# Refining a nanobody against a Rhodococcus acyl-CoA thioesterase domain

The target is an acyl-CoA thioesterase domain-containing protein from Rhodococcus.

Target sequence: MATPPEFDVWIRLLTDLDFTAQERAAVLLDALPPGLFATLTMPVAIPTIEFTAHFTPEHLTADPRTLSPWYRLRHGTAWATDTLCVDESELFDSTGRLAARARQLRRILS

Starting nanobody, numbered sequentially along the chain: QVQLVESGGGLVQPGRSLRLSCAASGYTVRGASLAWYRQAPGKQRELVASIIGDLIIMYADSVKGRFTISRDNGKNTVYLQMNSLKPEDTAVYYCNVIYDNYWGQGTQVTVSS

The predicted pose of the binder on its target:
């Protein structure tokens, strides 16, 4: 029943910031373009209306200095209308353990 | 008018390296969000690598550790260094401005003995 992800990538922050593991994961989850951009042929503004993330207990207590900076991210559009879309994301640490899930409601401006 | 021009493609043997360039005009690369995509015959276009502002870098699983995206703000150019090339890397490679969705014309990379 799972929809194939539109992005399936290794991702990391470039800046060595003093973030907690939760903050690092949140920034990575929030920074992605809409999954729909992989299918579009023209510029379209798709701003965020609402963003929700849930972090696993293991990741919340992890020491970011001992974690690999690399995460695996699966990100895609769960559904879309002419004016709205919902993206869903799964973020895995470098060992393949789930760190977070997110859902993002966006408005499609045309 | 935004123009992205890819170059550096060619025919190479497996295990060799190529460096692709994406020269931008009418658009400033500094601090921008750009990506490399590729499309092989009969396949969907897929993300290869991307740099999002000065904050985030991404790679497809199939190229991580072999390919490196970078930018030279002085030349207004984004690069893709491709090491340890494999036949499955054969494709047309496209440069893309992510949030504004501008695309270049593409450059062919063929990896074959």
């Amino acid at each position: 029943m799972a929809t194939p992800p539109e992005f399936d990538v290794w991702i990391r922050l470039l800046t060595d910031l003093d973030f907690t593991a939760q903050e690092r994961a949140a920034v990575l989850l929030d920074a992605l373009p809409p999954g729909l951009f992989a299918t579009l042929t023209m510029p379209v503004a798709i701003p965020t209306i609402e963003f929700t993330a849930h972090f696993t207990p293991e990741h919340l207590t992890a020491d970011p200095r001992t974690l690999s900076p690399w995460y695996r991210l699966r990100h895609g559009t769960a559904w879309a209308t002419d004016t709205l879309c919902v993206d869903e994301s799964e973020l895995f640490d470098s060992t393949g353990r789930l760190a977070a899930r997110a859902r993002q409601l966006r408005r499609i401006l045309s | 008018q935004v123009q992205l021009v890819e170059s550096g493609g060619g025919l190479v043997q497996p295990g060799r390296s190529l460096r692709l360039s994406c020269a931008a005009s009418g658009y400033t690369v500094r601090g921008a969000s750009l990506a490399w995509y590729r499309q092989a015959p009969g396949k969907q276009r897929e993300l290869v690598a991307s740099i999002i502002g000065d904050l985030i870098i991404m790679y497809a699983d199939s190229v991580k550790g072999r390919f490196t995206i970078s930018r030279d703000n002085g030349k207004n150019t984004v690069y893709l260094q491709m090491n340890s090339l494999k036949p499955e890397d054969t494709a047309v490679y496209y440069c893309n401005v992510i949030y504004d969705n501008y695309w270049g014309q593409g450059t062919q990379v063929t990896v074959s003995s």

All structures and outcomes here are computed predictions, and none has been checked in the laboratory.

## Step 1: Ile56Val

In the nanobody's CDR2, Ile56 rests against the target's Ile11, Leu13, Leu28 and Ala31. Shortening it to valine is expected to help, and the variant becomes the running best.

Val56 keeps Ile11 and Leu28. Elsewhere, the binder's Leu55 reaches target Val27, while its Ile98 and Tyr99 reach target Phe37. A smaller hydrophobic side chain probably lets the surrounding surfaces settle closer together.

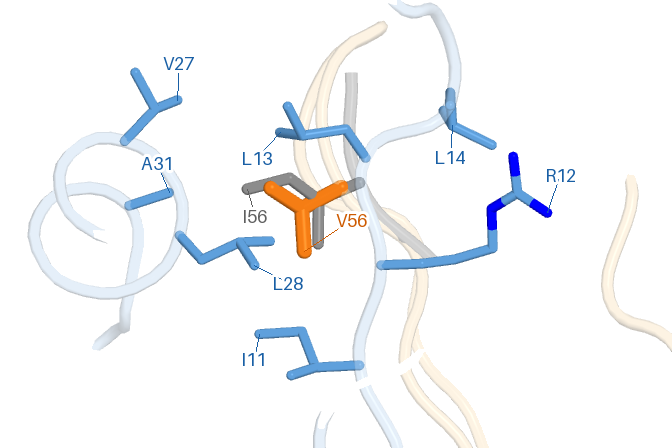
Ile56Val near target Ile11, Leu13, Leu28 and Ala31, with the old side chain gray, the new one orange and target residues blue. Dashes in these pictures mark polar contacts in a single prediction; the text follows the consensus of the predictions, so the two can differ.

## Step 2: Asp54Trp, Ile57Gln and Asp100Tyr

The binder's Asp54 and Asp100 only graze target Leu14 and Pro43, respectively. Ile57 forms a backbone hydrogen bond with target Arg12 and lies against Arg12 and Leu14. This variant falls far behind the running best in the prediction.

Neither new aromatic ring finds substantial contact. Gln57 retains the old partners, but the binder's Leu55 loses target Leu13 and Val27, and Tyr99 loses target Phe37. Poorly buried bulk or a polar group beside Leu14 could be responsible.

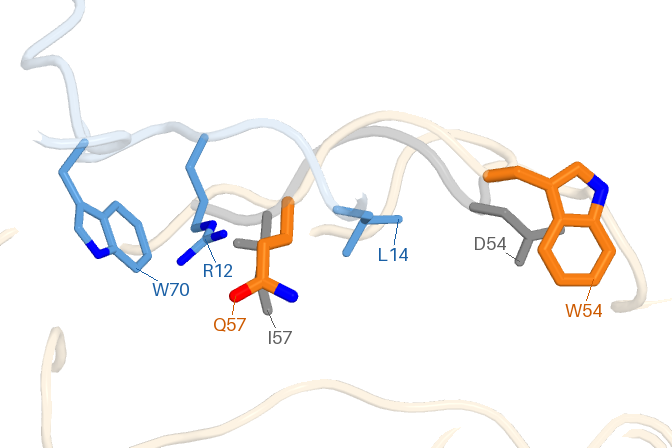
Ile57Gln and Asp54Trp, with target Arg12, Leu14 and Trp70.

## Step 3: Met58Ala and Ile98Pro

Met58 in CDR2 touches target Val9 and Ile11, and Ile98 in CDR3 touches target Pro33 and Phe37. The double substitution performs about the same in silico, so it is not kept.

Ala58 still reaches both partners, suggesting that methionine's length is dispensable. Pro98 keeps only Pro33, while the binder's Ile52 and Val56 pick up target Ala31. Gains and losses may cancel.

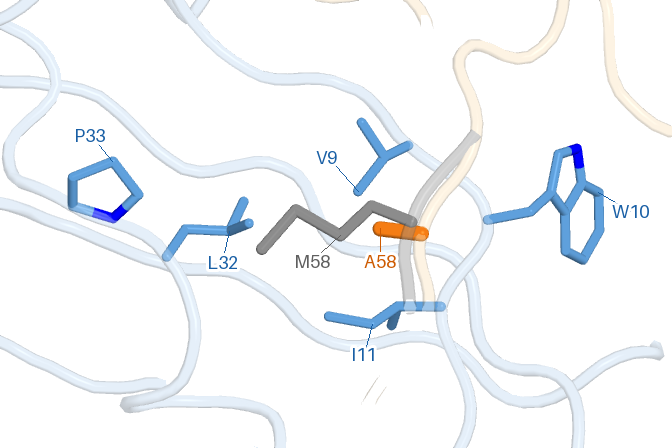
Met58Ala, with target Val9, Ile11 and Leu32.

## Step 4: Asp54Asn, Tyr59Trp and Tyr99Gln

Asp54 sits loosely by target Leu14. Tyr59 makes a backbone hydrogen bond with target Trp10 and leans on Trp70. Tyr99 covers target Pro33 and Phe37 and hydrogen-bonds to the Ala31 backbone. Together, the substitutions are expected to hurt.

Asn54 and Trp59 behave much like their predecessors, but Gln99 has no lasting hold on the target, and the binder's Ile98 loses Phe37. Removing the ring from this hydrophobic patch is a plausible cause, though it is not tested alone.

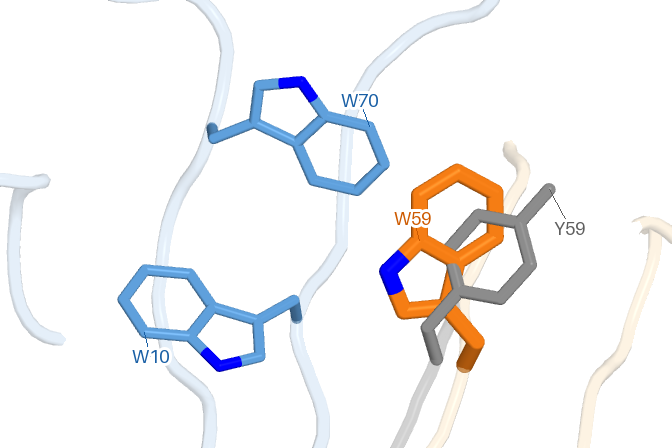
Tyr59Trp, with target Trp10 and Trp70.

## Step 5: Met58Ala, Asp100Met and Asn101Gly

Met58 contacts target Val9 and Ile11, and Asp100 skims target Pro43. Asn101 touches target Met42 and hydrogen-bonds to its backbone. The new design is predicted to bind more tightly, and all three substitutions are carried forward.

Ala58 retains its partners. Gly101 gives up the hydrogen bond, but Met100 and the binder's Tyr102 now both lie against Pro43, and Ile52 gains target Leu32. Proline's nonpolar ring may favor methionine over a charged aspartate, with glycine giving the loop room to adjust.

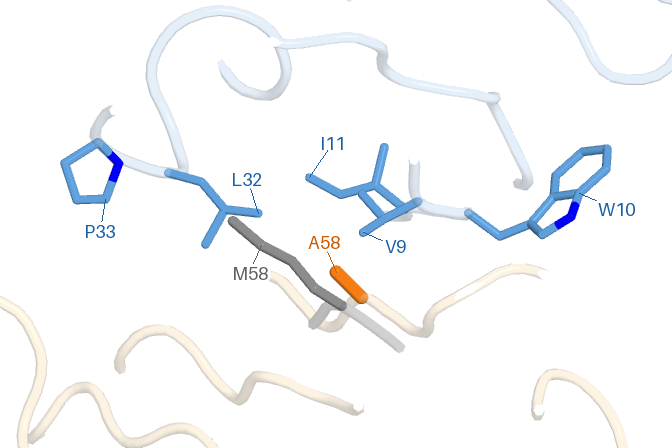
Met58Ala, with target Val9, Ile11 and Pro33.

## Step 6: Ile51Glu and Ile98Pro

Ile51 in CDR2 meets target Leu14, and Ile98 meets target Pro33. This pair comes out ahead in the prediction and joins the running best.

Glu51 and Pro98 keep those partners. The binder's Ala58 adds target Leu32, and its framework Asp61 gains a backbone hydrogen bond with target Asp8, although Leu55 loses target Val27. Proline may stiffen CDR3 while the strand pairing lengthens, but the contacts show no clear role for the glutamate's charge, and neither substitution can take sole credit.

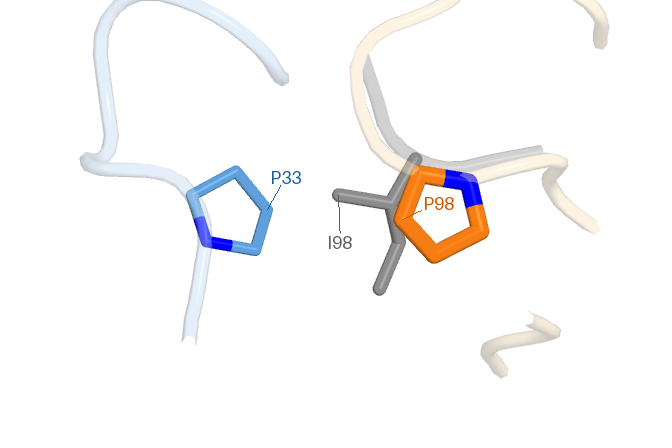
Ile98Pro beside target Pro33.

## Step 7: Glu51Met, Val56Ser and Tyr59Leu

Glu51 touches target Leu14, Val56 nestles among target Ile11, Leu28 and Ala31, and Tyr59 lies along target Trp10 and Trp70. The variant underperforms the running best in silico.

Leu59 preserves the old contacts, but Met51 loses its hold and Ser56 touches only target Leu13. The Leu32 contacts and the backbone bond to Asp8 also disappear. Serine may be too small and polar for the hydrophobic pocket that valine fills.

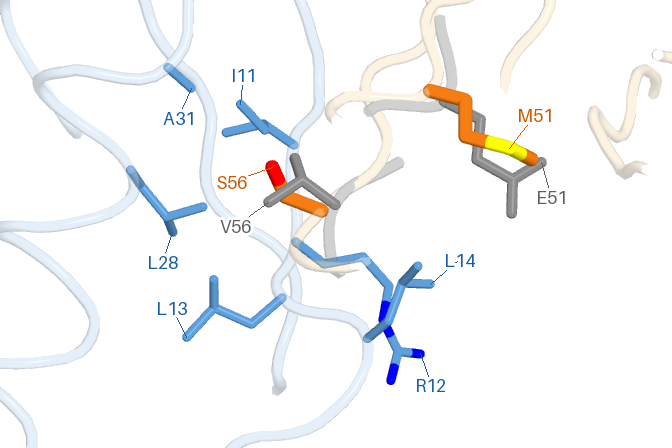
Val56Ser and Glu51Met, with target Ile11, Leu14, Leu28 and Ala31.

## Step 8: Ile57Leu

Ile57 pairs its backbone with target Arg12, and its side chain meets Arg12 and Leu14. Leucine leaves predicted binding essentially unchanged and is not adopted.

The backbone bond survives. Leu57 trades side-chain contact with Arg12 for target Trp70, while the binder's Val56 loses target Leu28. This position seems to tolerate either aliphatic shape.

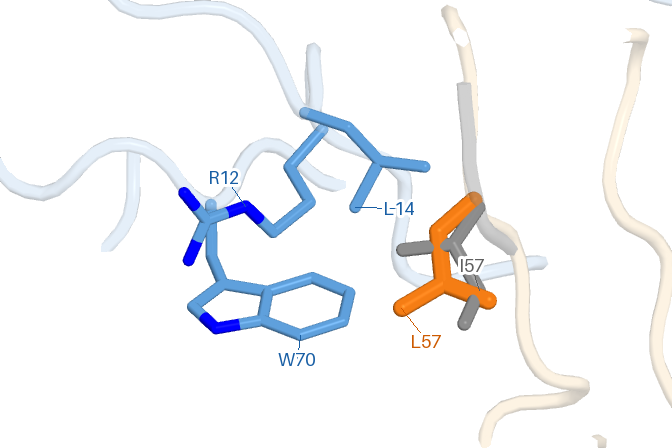
Ile57Leu, with target Arg12, Leu14 and Trp70.

## Step 9: Leu55Ile, Tyr59Gly and Met100Val

Leu55 forms a backbone hydrogen bond with target Leu14. Tyr59 bonds to the target's Trp10 backbone and rests on Trp70, and Met100 covers target Pro43. The combination is predicted to bind far more weakly.

The pose shifts. Ile55 enters the target pocket around Ile11, Leu28 and Ala31, while the binder's Asp54 and Val56 take over the backbone bonds to Leu14 and Arg12. Part of CDR2 has apparently slipped by one residue. Gly59 also loses Trp70, and Val100 makes only glancing contact, so there are several possible causes.

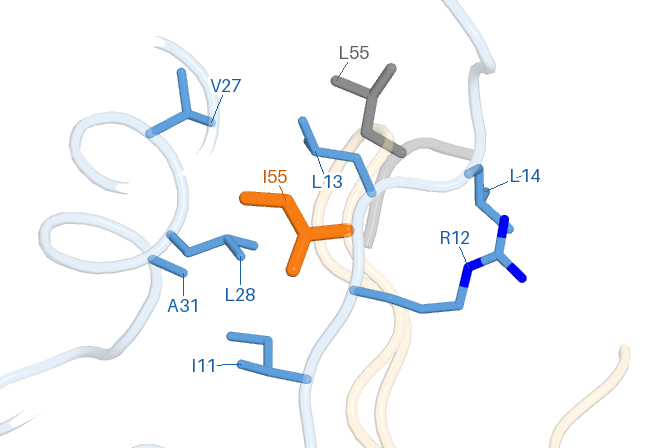
Leu55Ile, with target Ile11, Leu13, Leu14, Val27, Leu28 and Ala31.

## Step 10: Leu55Met and Tyr59Thr

Leu55 and Tyr59 pair through their backbones with target Leu14 and Trp10, and the tyrosine ring meets target Trp70. Changing both is expected to hurt badly.

Both backbone bonds persist, and Met55 even reaches target Phe19. However, Thr59 misses Trp70, the binder's Ile52 and Ala58 leave target Leu32, and Asp61 fits less closely against target Arg72. Backbone pairing probably needs support from the side chains around it.

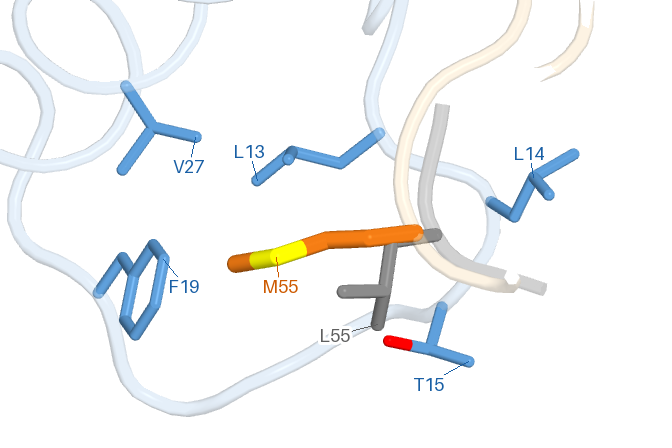
Leu55Met, with target Leu14, Phe19 and Val27.

## Step 11: Leu55Val, Tyr59Ile and Tyr99Val

Leu55 bonds to the target's Leu14 backbone, Tyr59 engages target Trp10 and Trp70, and Tyr99 spans target Leu32, Pro33 and Phe37. In silico, this design underperforms by a wide margin.

Val55 and Ile59 retain those interactions, but Val99 makes no consistent contact. The binder's Ile52 and Ala58 also lose Leu32. As with glutamine earlier, the replacement at 99 fails to cover the patch, which suggests that a broad ring matters more than hydrophobicity alone.

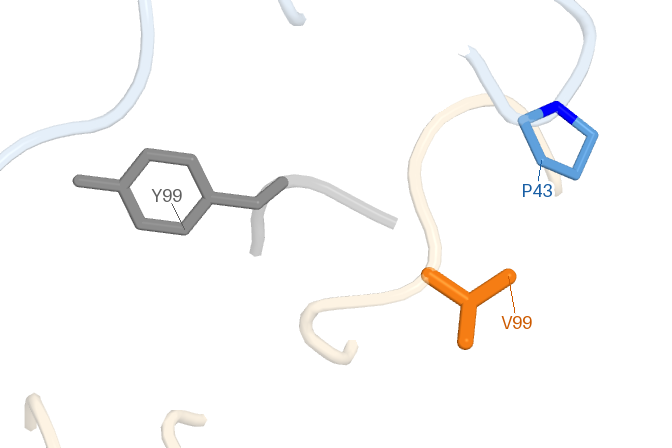
Tyr99Val, with target Pro43 and the old binder laid onto the new pose.

## Step 12: Met100Asp and Gly101Asn

Met100 lies on target Pro43, while Gly101 brushes target Leu40, Thr41 and Met42. Restoring the starting residues puts the design behind in the prediction.

Asn101 recovers the hydrogen bond to the Met42 backbone and touches Pro43, but Asp100 hardly engages. That bond apparently does not make up for losing methionine's packing or glycine's freedom. This reversal supports the Met100 and Gly101 pair without separating their contributions.

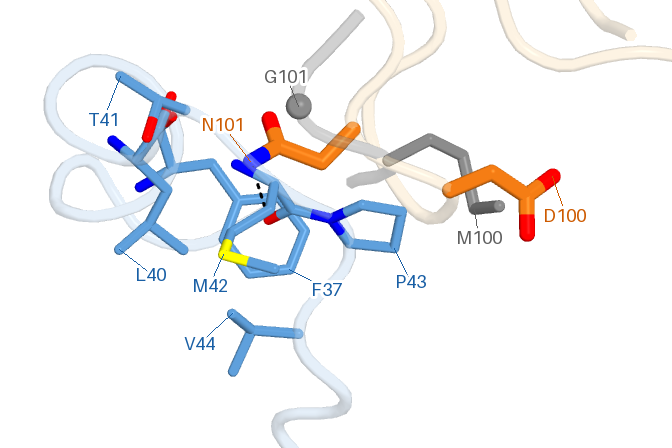
Gly101Asn and Met100Asp, with target Leu40, Thr41, Met42 and Pro43.

## Step 13: Ile57Pro

Ile57 sits against target Arg12 and Leu14, with its backbone hydrogen-bonded to Arg12. With proline here, the nanobody is predicted to bind much more weakly.

No reliable binding arrangement emerges. Proline has no backbone NH to donate and restricts the chain's angles, so it probably breaks the pairing with the target strand, which leucine and glutamine both preserve.

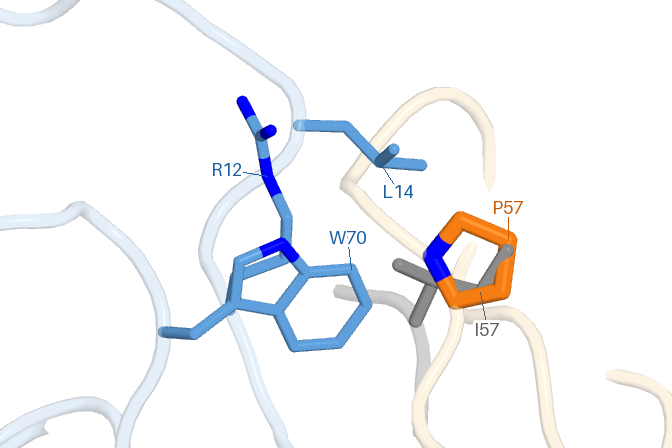
Ile57Pro laid onto the earlier design's pose, with target Arg12, Leu14 and Trp70.

## Step 14: Ile57Pro, Gly101Arg and Tyr102Phe

Ile57 pairs with target Arg12, Gly101 passes lightly over target Leu40 to Met42, and Tyr102 touches target Pro43. The variant comes out far behind the running best in the prediction.

Again, the nanobody cannot be placed with confidence. Because Pro57 alone has this effect, the result says little about Arg101 or Phe102, except that they do not rescue it.

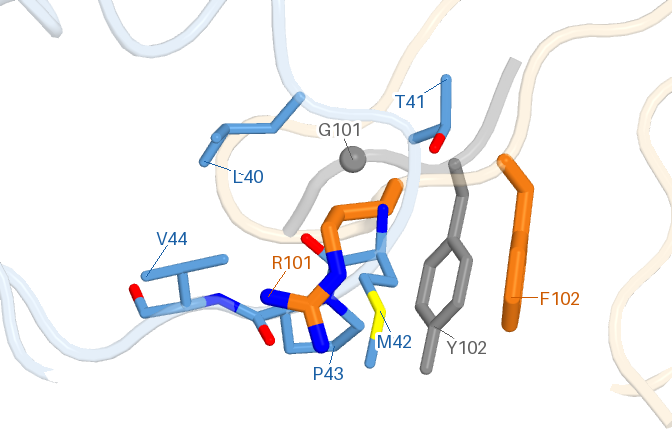
Gly101Arg and Tyr102Phe laid onto the earlier design's pose, with target Leu40, Thr41, Met42 and Pro43.

## Step 15: Tyr59Phe

Tyr59 hydrogen-bonds through its backbone to target Trp10 and sets its ring against Trp70. Removing the hydroxyl is expected to make little difference, and the running best keeps tyrosine.

Phe59 reproduces both interactions, so the hydroxyl appears unnecessary.

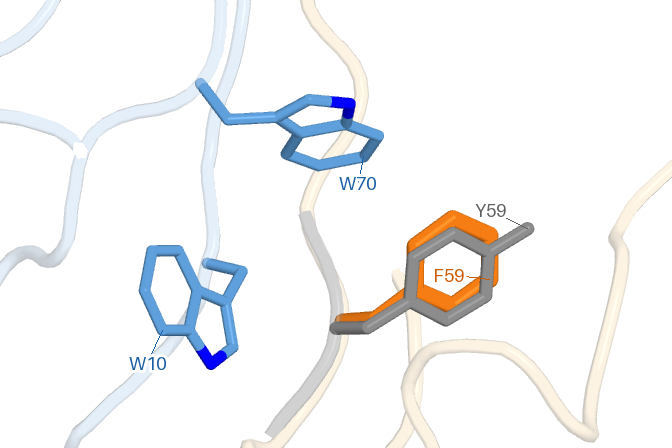
Tyr59Phe, with target Trp10 and Trp70.

## Step 16: Val56Ile and Gly101Asn

Val56 fits among target Ile11, Leu28 and Ala31, and Gly101 skims the target loop from Leu40 to Met42. Reverting both is expected to hurt considerably.

Ile56 adds target Leu13, while Asn101 reaches target Phe37 and bonds to the Met42 backbone. Yet the binder's Ala58 loses target Leu32, and its framework Trp103 loses target Ala38. The larger side chains may prop the surfaces apart, consistent with valine's advantage in step 1.

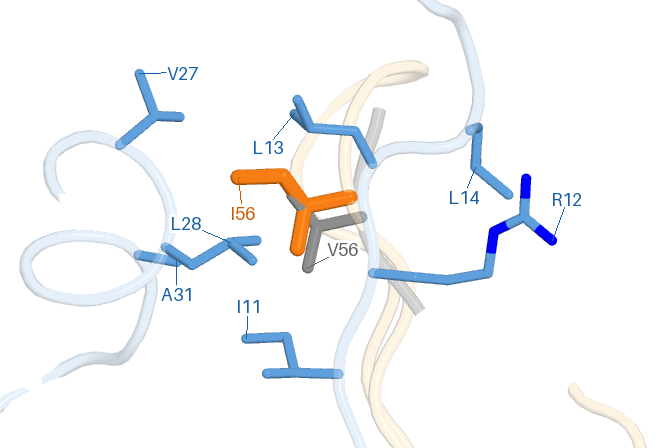
Val56Ile, with target Ile11, Leu13, Leu28 and Ala31.

## Step 17: Tyr102Asp

Tyr102, at the end of CDR3, rests against target Pro43. The aspartate variant is predicted to bind more weakly and is set aside.

Asp102 finds no stable partner. Nearby binder residues gain contacts with target Pro34 and Phe37, but Pro98 loses target Pro33, and Ile52 and Ala58 lose target Leu32. A short, charged side chain probably cannot replace a ring lying against proline.

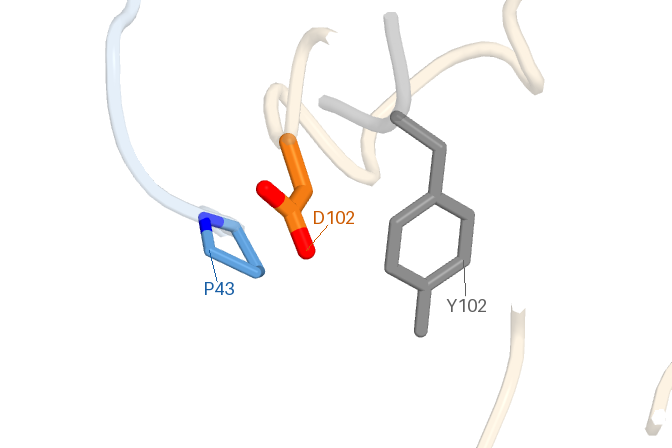
Tyr102Asp beside target Pro43.

## The best design

The best design comes from step 6 and carries Ile51Glu, Val in place of Ile56, Met58Ala, Ile98Pro, Asp100Met and Asn101Gly. It is predicted to bind far more tightly than the starting nanobody, with a confidently modelled interface.

Final sequence: QVQLVESGGGLVQPGRSLRLSCAASGYTVRGASLAWYRQAPGKQRELVASEIGDLVIAYADSVKGRFTISRDNGKNTVYLQMNSLKPEDTAVYYCNVPYMGYWGQGTQVTVSS

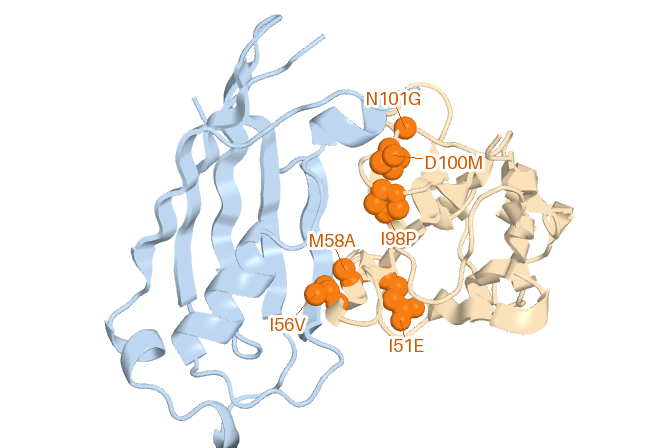
The whole final complex, with the target pale blue, the binder pale orange and side chains that differ from the start shown as orange spheres.

## What this target wants from a binder

The predictions favor a binder that runs alongside the target strand, with the backbones of binder positions 55, 57, 59 and 61 bonded to target Leu14, Arg12, Trp10 and Asp8. Framework Asp61 also forms a salt bridge with target Arg72, and Lys64 lies against target Trp10 and Trp70, though neither was varied.

Along this stretch, the models prefer compact valine at 56, accept alanine at 58, and allow isoleucine or leucine at 57 and tyrosine or phenylalanine at 59. Leu55 is the cautious choice, since every replacement appeared in a much poorer design, though always with a change at 59. Glu51 and Pro98 are favored as a pair.

In CDR3, the predictions favor nonpolar cover for the target: Tyr99 over Leu32, Pro33 and Phe37, and Met100 and Tyr102 against Pro43, with glycine between them. They argue against proline at 57 and aspartate at 102, and less directly against serine at 56, losing the ring at 99, or restoring the polar pair at 100 and 101.